# Minibinder changes against a Pedobacter response regulatory domain

The target is a response regulatory domain-containing protein from Pedobacter.

Target sequence: MAKRIFVLEDDQGISEIVEMVLESEGYQVSCFSNVASFNAALSAPPADLYLLDIMLPDGNGLEVRKSLSQNELTSKQPVLVMSAHTNSPEDINWPGPQYFIAKPFDIAELTERIASLIKD

Starting binder sequence: GEEEREERREQRRRRKELFEEFMEILEKFKGPEYAEEFKEEAEKLLEEFPAEDALLIVKALYKLGPPPSEDNPPLKEAFEELIEKLEEKLAQ

Computed backbone of the complex, before any changes:
């Protein structure tokens, strides 16, 4: 069965590239451009990984990550946050640097990180 | 309706084709010494697509990486020039 990834990203170009890349790796991808539609799509079974941008039109991806960690449906699933280079070091260090990927990033770095996180 | 779904599918196919071909050019010419060849080949490719599609993909790749890094200024400049041309084309 293909692993499922939810992508929360409001930039259309970035969202389409990420979707195309992850589908080429064999993932089933669902993309959401805002926090409201992302939350509305959360259901059992959970996605195998949640990929979140921090800057969103109706919220902050770090707050979405926190909500996912507090929701029993999603709390055991890996969450990878795409961060701007200028994000706070404290945010990067909690819960651990492996759960953040800084923009700009290599597309290969993204796919390698996702594969590593999903295997756990 | 159905016309909108068909247009979206065709646009998606077109953007995927562009992305794949652009990445082939980028991989072939990614060293800083090849920035002019990259730009020439990229310009040829981008002219085959609507400027809106080209700008969407090239601008997104500029934001994501791998092409524009602080360690490859000639490639970063090539991306910026491609984007500028596309923006001028759309502004007309």
């Amino acid at each position: 069965m293909a692993k499922r990834i939810f992508v929360l990203e409001d930039d259309q170009g970035i969202s389409e590239i990420v979707e195309m890349v992850l589908e080429s790796e064999g993932y089933q991808v669902s993309c959401f451009s805002n926090v409201a539609s992302f939350n509305a799509a959360l259901s059992a079974p959970p996605a195998d990984l949640y990929l979140l941008d921090i800057m969103l039109p109706d919220g902050n991806g770090l707050e979405v990550r926190k909500s996912l960690s507090q929701n029993e449906l999603t709390s055991k699933q890996p969450v990878l946050v795409m961060s701007a280079h200028t994000n706070s070091p404290e945010d990067i260090n909690w819960p651990g640097p492996q759960y953040f990927i800084a923009k700009p990033f290599d597309i290969a770095e993204l796919t390698e990180r996702i594969a590593s996180l999903i295997k756990d | 309706g159905e016309e909108e779904r068909e247009e979206r599918r065709e646009q998606r196919r077109r953007r995927k084709e562009l992305f794949e071909e652009f990445m082939e050019i980028l991989e072939k010419f990614k060293g800083p010494e090849y920035a002019e060849e990259f730009k020439e080949e990229a310009e040829k490719l981008l002219e085959e697509f609507p400027a809106e599609d080209a700008l969407l993909i090239v601008k997104a790749l500029y934001k994501l990486g791998p092409p524009p890094s602080e360690d490859n200024p000639p490639l970063k400049e090539a991306f910026e020039e491609l984007i500028e041309k596309l923006e001028e084309k759309l502004a007309q």

None of these binders has been made or tested, so every structure and binding effect described here is a computed prediction.

## Binder helices 1 and 3

Round 1 makes the change E4W, which is predicted to be harmless. Position 4 lies early in binder helix 1, where neither glutamate nor tryptophan stays in contact with the target. The large ring apparently has nothing to reach, and the starting design remains the parent.

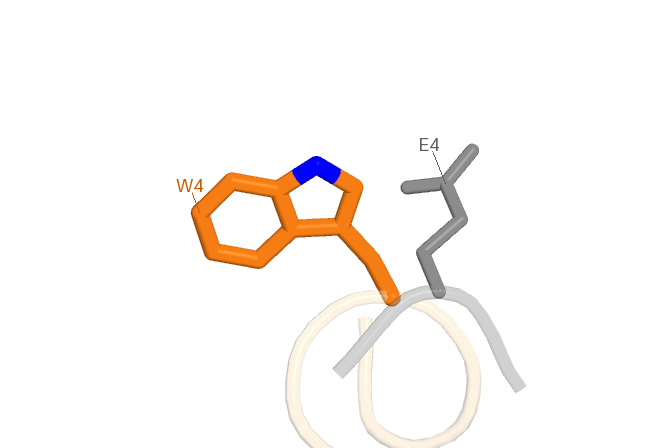
Close-up of E4W, with no target residue near enough to draw; close-ups show the old side chain in gray, the new one in orange and target residues in blue. In every panel, a dashed line is a polar contact in that particular model; the description keeps to bonds found in a majority of the models.

Round 2 pairs F19K with K63E and is predicted to be very harmful. In the parent, Phe19 of helix 1 rests on a hydrophobic patch formed by the target's Ile17, Met20, Val21 and Ile107. Lys63 of helix 3 forms a salt bridge with target Asp11 and lies against target Ile14. The variant has no reliable bound pose. A charge on the hydrophobic patch or an acid facing Asp11 could each be responsible, and neither change is kept.

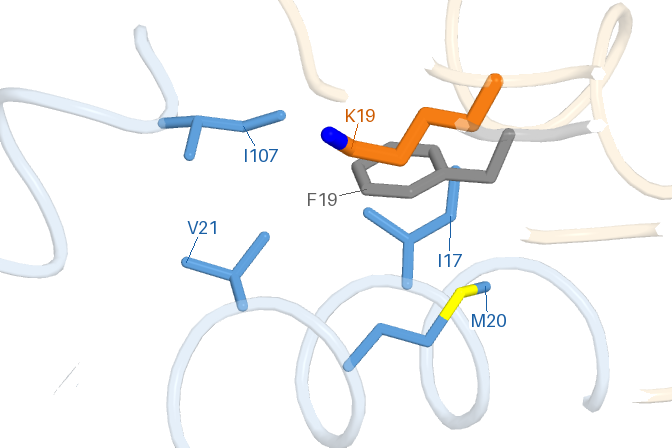
F19K beside target Ile17, Met20, Val21 and Ile107.

In round 3, F19L, L56P and K63R together are predicted to be severely harmful. The parent's Leu56, in helix 3, packs against target Gln12 and Gly13, and a proline there could distort the binder helix. Leucine at 19 offers less surface than the ring, while arginine at 63 preserves the charge but alters its shape. The variant cannot be placed on the target with confidence, so the causes stay entangled and the parent stands.

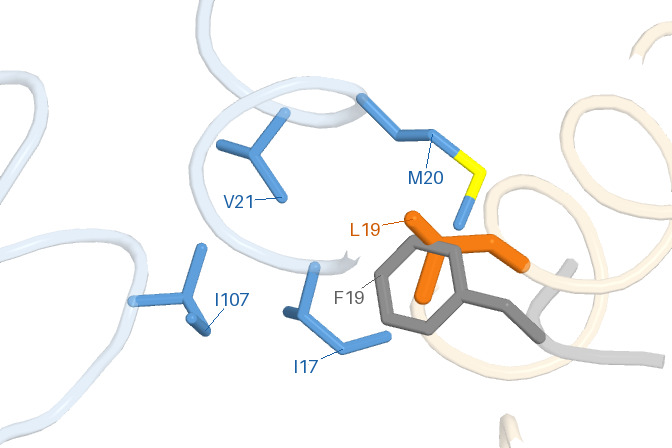
F19L with target Ile17, Met20, Val21 and Ile107.

## Helix 3 and the loop that follows

Round 4 combines E2P, L64I and G65L, a set predicted to be helpful. Binder position 2 has no lasting target contact before or after. At the end of helix 3, Ile64 retains leucine's packing on target Ile14 and Ile17 and its backbone hydrogen bond to target Phe105, although packing on Phe105 passes to binder Pro66. In the loop, Gly65 only grazed the target, whereas Leu65 settles against target Ile107. That added hydrophobic cover is a plausible source of the gain, but it is not tested alone. All three changes enter the parent.

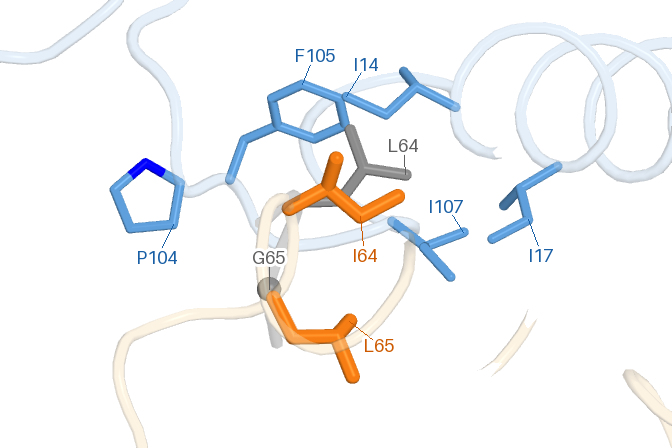
L64I and G65L with target Ile14, Ile17, Pro104, Phe105 and Ile107.

L61Q and I64A, in round 5, are predicted to do great harm. Both helix 3 residues pack on target Ile17 in the parent, and binder Ile64 also covers target Ile14. Making one polar and truncating the other probably strips away too much nonpolar surface. No dependable pose emerges, and the pair is dropped.

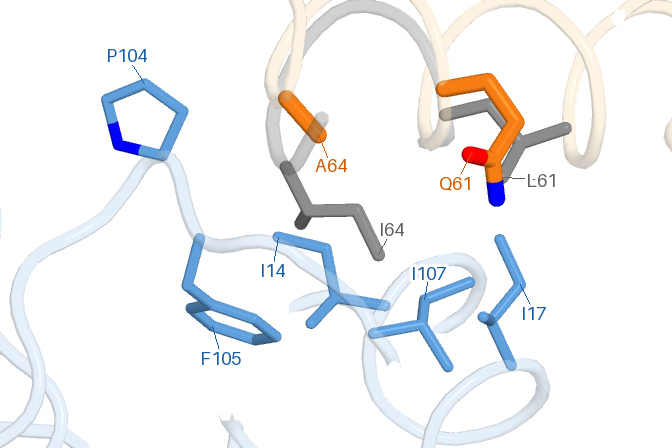
I64A and L61Q, laid onto the parent's pose, with target Ile14, Ile17, Pro104, Phe105 and Ile107.

Round 6 introduces L56F and L61W, also predicted to be very harmful. The original leucines meet the target helix at Gln12 and Gly13 and at Ile17, respectively. The replacements are hydrophobic but bulkier, and one or both may not fit between the helices. The binding mode becomes uncertain, and the leucines stay.

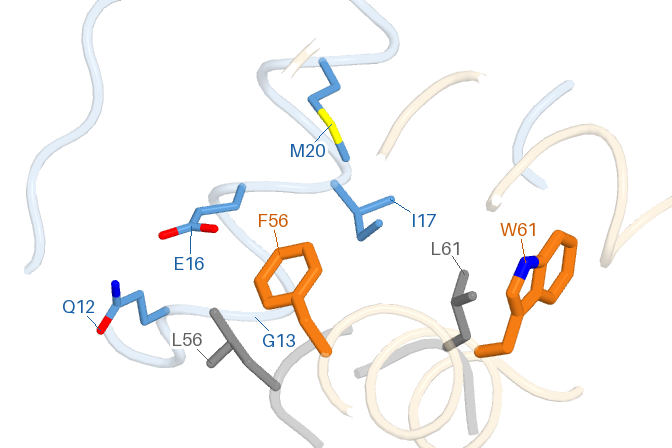
L56F and L61W with target Gln12, Gly13, Glu16, Ile17 and Met20.

## The face of the target helix

For round 7, R12F with D71K is predicted to be helpful. Arg12 of binder helix 1 formed salt bridges with target Glu19 and Glu23. Phe12 instead lies against those residues and target Met20, suggesting that a ring over methionine and the glutamates' carbon chains can make up for exposed ion pairs. Binder loop position 71 has no persistent contact either way, but its new positive charge could suit this acidic target from a distance. The credit cannot be divided, and both changes join the parent.

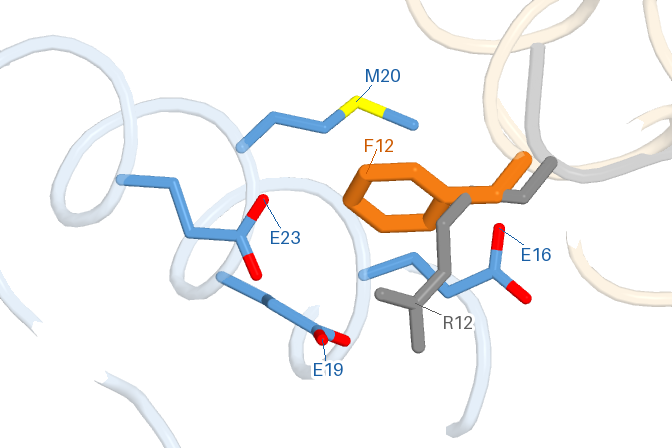
R12F with target Glu16, Glu19, Met20 and Glu23.

Round 8 changes helix 1 with F12I, R15H and F19L, and the prediction is strongly harmful. Binder Ile12 loses the ring's steady contacts. His15 makes a hydrogen bond to target Glu16 where Arg15 made a salt bridge, and Leu19 holds target Ile17 and Met20 but no longer reaches Val21 or Ile107. Binder Arg8 picks up a salt bridge to Glu16, evidently too little to compensate. Reduced hydrophobic coverage is a likely cause, and the set is discarded.

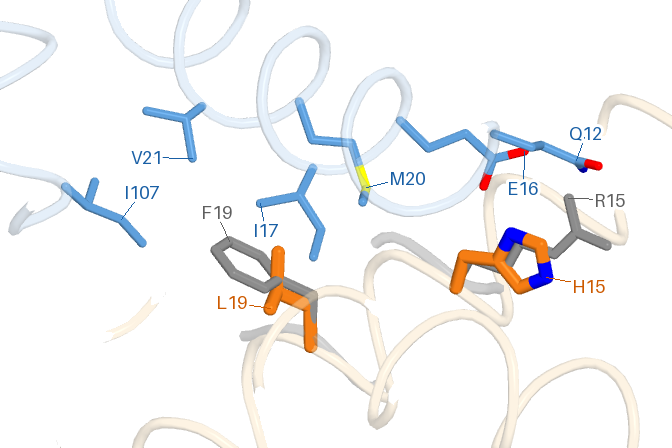
F19L and R15H with target Gln12, Glu16, Ile17, Met20, Val21 and Ile107.

On its own in round 9, L61N is predicted to be very harmful. Binder Leu61 packs against target Ile17, which the shorter, polar asparagine hardly reaches. Binder Ala60 gains contact with Ile17 without rescuing the design. The site seems to need a nonpolar side chain with enough reach, so Leu61 is retained.

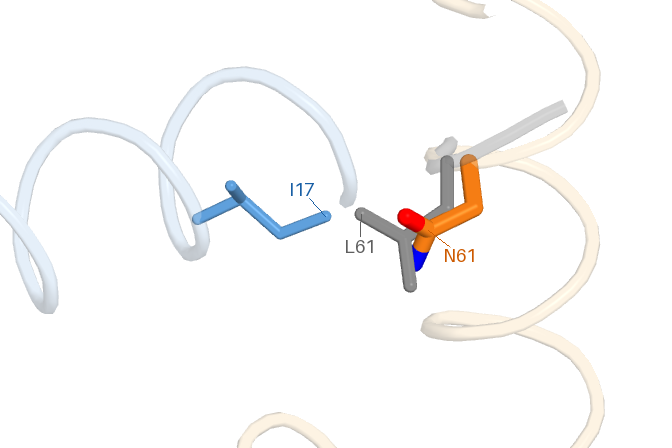
L61N next to target Ile17.

K16R, the change in round 10, is predicted to be harmless. Like lysine, arginine at this helix 1 position lies along target Met20. It adds a hydrogen bond to that residue's backbone and a salt bridge with target Glu23. These bring no net benefit, perhaps because water competes for such polar groups, and the parent keeps Lys16.

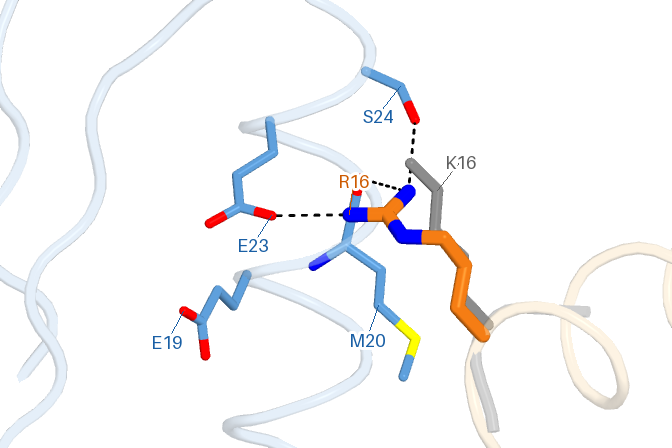
K16R with target Glu19, Met20, Glu23 and Ser24.

Round 11 brings together F12D, I57E and I64V, with a very harmful predicted effect. Asp12 replaces the binder ring with an acid next to target Glu19 and Glu23. Glu57 puts another charge in helix 3, where isoleucine brushed target Ile17 and Met20, and Val64 shortens the side chain covering target Ile14. No trustworthy pose is found to distinguish these liabilities, and none of the changes is adopted.

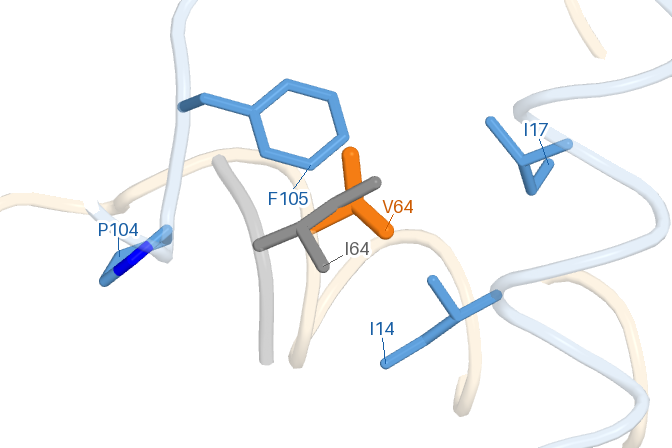
I64V with target Ile14, Ile17, Pro104 and Phe105.

## Along helix 3 and the target's Pro104 to Ile107 stretch

In round 12, L56N alone is predicted to be highly harmful. Asparagine gives up leucine's hold on target Gln12 and Gly13. Other contacts rearrange too, with binder Ala60 leaving target Ile14 and binder Pro66 leaving target Pro104. Leu56, which stays, may help seat the whole helix by covering the shallow surface at Gly13.

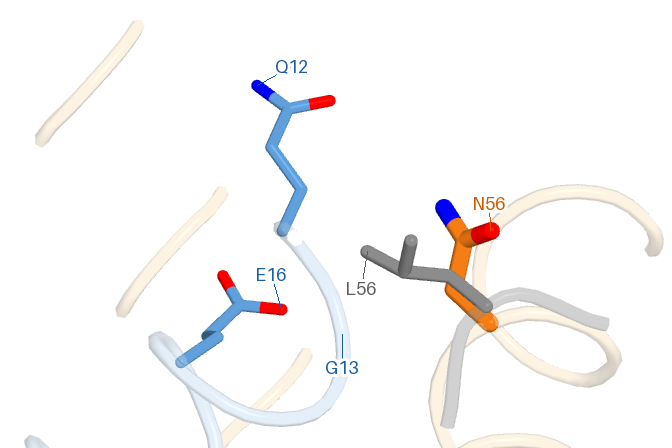
L56N with target Gln12, Gly13 and Glu16.

Round 13 tries I64F, predicted to cause a large amount of harm. The binder's new ring touches target Ile14, Ile17 and Phe105, but the backbone hydrogen bond to Phe105 disappears, and binder Ala60 shifts from Ile14 to Ile17. The extra bulk probably pushes the two backbones out of alignment. The parent is unchanged.

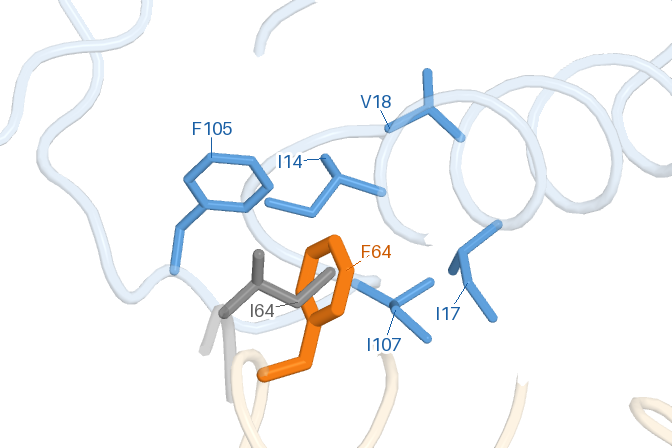
I64F with target Ile14, Ile17, Val18, Phe105 and Ile107.

P67E is predicted to be helpful in round 14. The proline in this binder loop had no stable target contact, and the glutamate sits near target Asp106, a like charge that would normally repel it. The contacts therefore do not explain the gain. The change is carried into the parent.

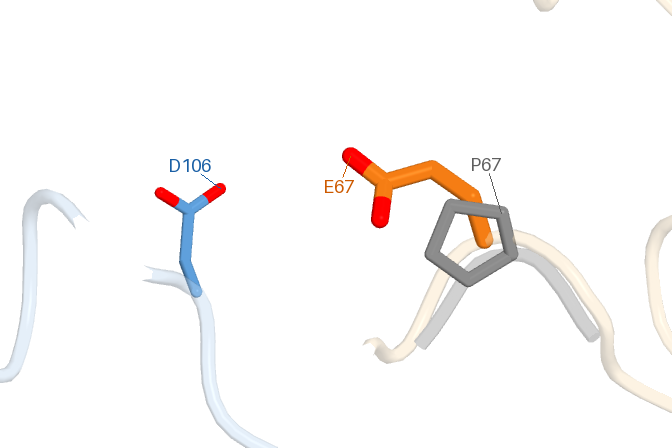
P67E near target Asp106.

Round 15 tests L61I, which is predicted to be harmful. Isoleucine only skims target Ile17, though binder Ala60 picks up contact there. The penalty is smaller than with asparagine, suggesting that both hydrophobicity and shape matter: isoleucine branches closer to the backbone and does not reproduce leucine's fit. Leu61 remains.

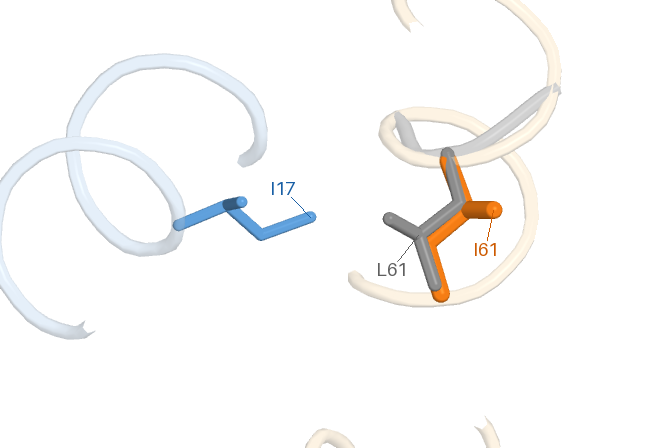
L61I next to target Ile17.

The round 16 pair, L56V and A60Y, is predicted to be very harmful. Binder Val56 loses target Gln12 and Gly13 and merely grazes Glu16. Tyr60 keeps alanine's contact with Gly13 but not with Ile14, which binder Lys63 also leaves. New contacts elsewhere, including binder Ile57 on target Met20, suggest that helix 3 has shifted. The shorter valine, the bulky tyrosine or both could be the cause, and neither is kept.

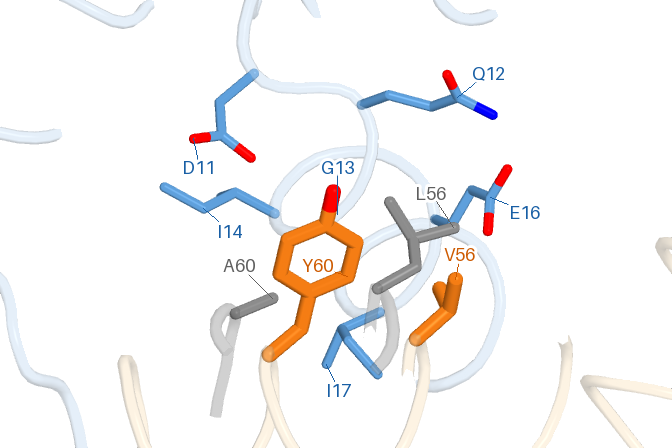
A60Y and L56V with target Asp11, Gln12, Gly13, Ile14, Glu16 and Ile17.

## Around the target's Ile17 and Met20

Round 17 makes F19N, predicted to be harmful. Of the patch covered by binder Phe19, asparagine touches only target Met20, giving up Ile17, Val21 and Ile107. This isolated change supports the inference that the patch prefers a broad hydrophobic side chain. Phe19 stays.

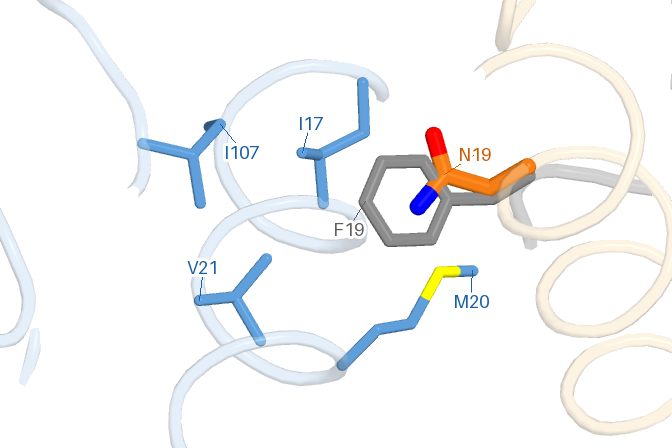
F19N with target Ile17, Met20, Val21 and Ile107.

In round 18, I64L is predicted to be harmless. Binder Leu64 trades contact with target Ile14 for Lys103, while preserving both the packing and the backbone hydrogen bond at target Phe105. That bond, which phenylalanine lost, may matter more than the exact packing partners. The result also hints that L64I contributed little in round 4. The parent keeps Ile64.

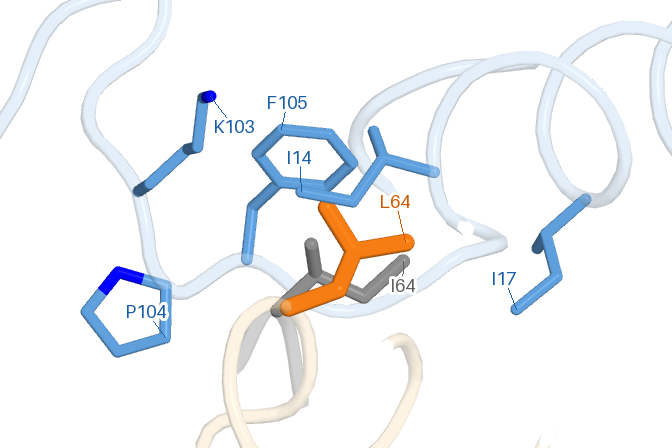
I64L with target Ile14, Ile17, Lys103, Pro104 and Phe105.

R15Y, in round 19, is likewise predicted to be harmless. Binder Tyr15 exchanges arginine's salt bridge to target Glu16 for packing on Glu16 and Met20. Binder Arg8 now pairs with target Glu16 and Glu19, which may offset the loss. The change is not carried forward.

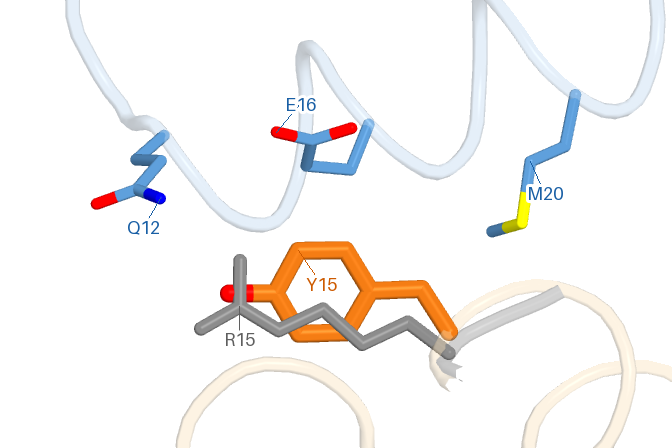
R15Y with target Gln12, Glu16 and Met20.

## What the target wants

The best design carries E2P, R12F, L64I, G65L, P67E and D71K. It is predicted to bind far better than the starting design, with a confidently modelled interface.

Final binder sequence: GPEEREERREQFRRRKELFEEFMEILEKFKGPEYAEEFKEEAEKLLEEFPAEDALLIVKALYKILPEPSEKNPPLKEAFEELIEKLEEKLAQ

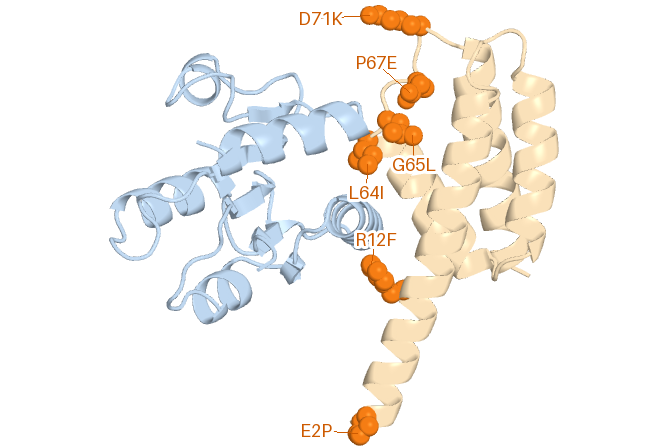
The whole final complex, with the target in pale blue, the binder in pale orange and the side chains that differ from the start as orange spheres.

The predictions favor well-fitted hydrophobic cover over the target's Gly13 to Val21 helix face and the nearby Phe105 and Ile107. On the binder, that means a broad ring at 19, leucine at 56 and 61, and isoleucine or leucine at 64 with its backbone bonded to target Phe105. Phe12 over target Met20 and Leu65 on target Ile107 extend this cover, though each arrives with other changes. Small Ala60 opposite target Gly13 and Lys63 paired with target Asp11 are sensible to keep, but neither is tested alone.

The binder's edge appears more forgiving, accepting arginine or tyrosine at 15 and lysine or arginine at 16. Glutamate is favored over proline at 67 for reasons the contacts do not reveal. The predictions argue against small polar residues at 19, 56 or 61, isoleucine at 61, and phenylalanine at 64, where added bulk appears to cost the backbone hydrogen bond.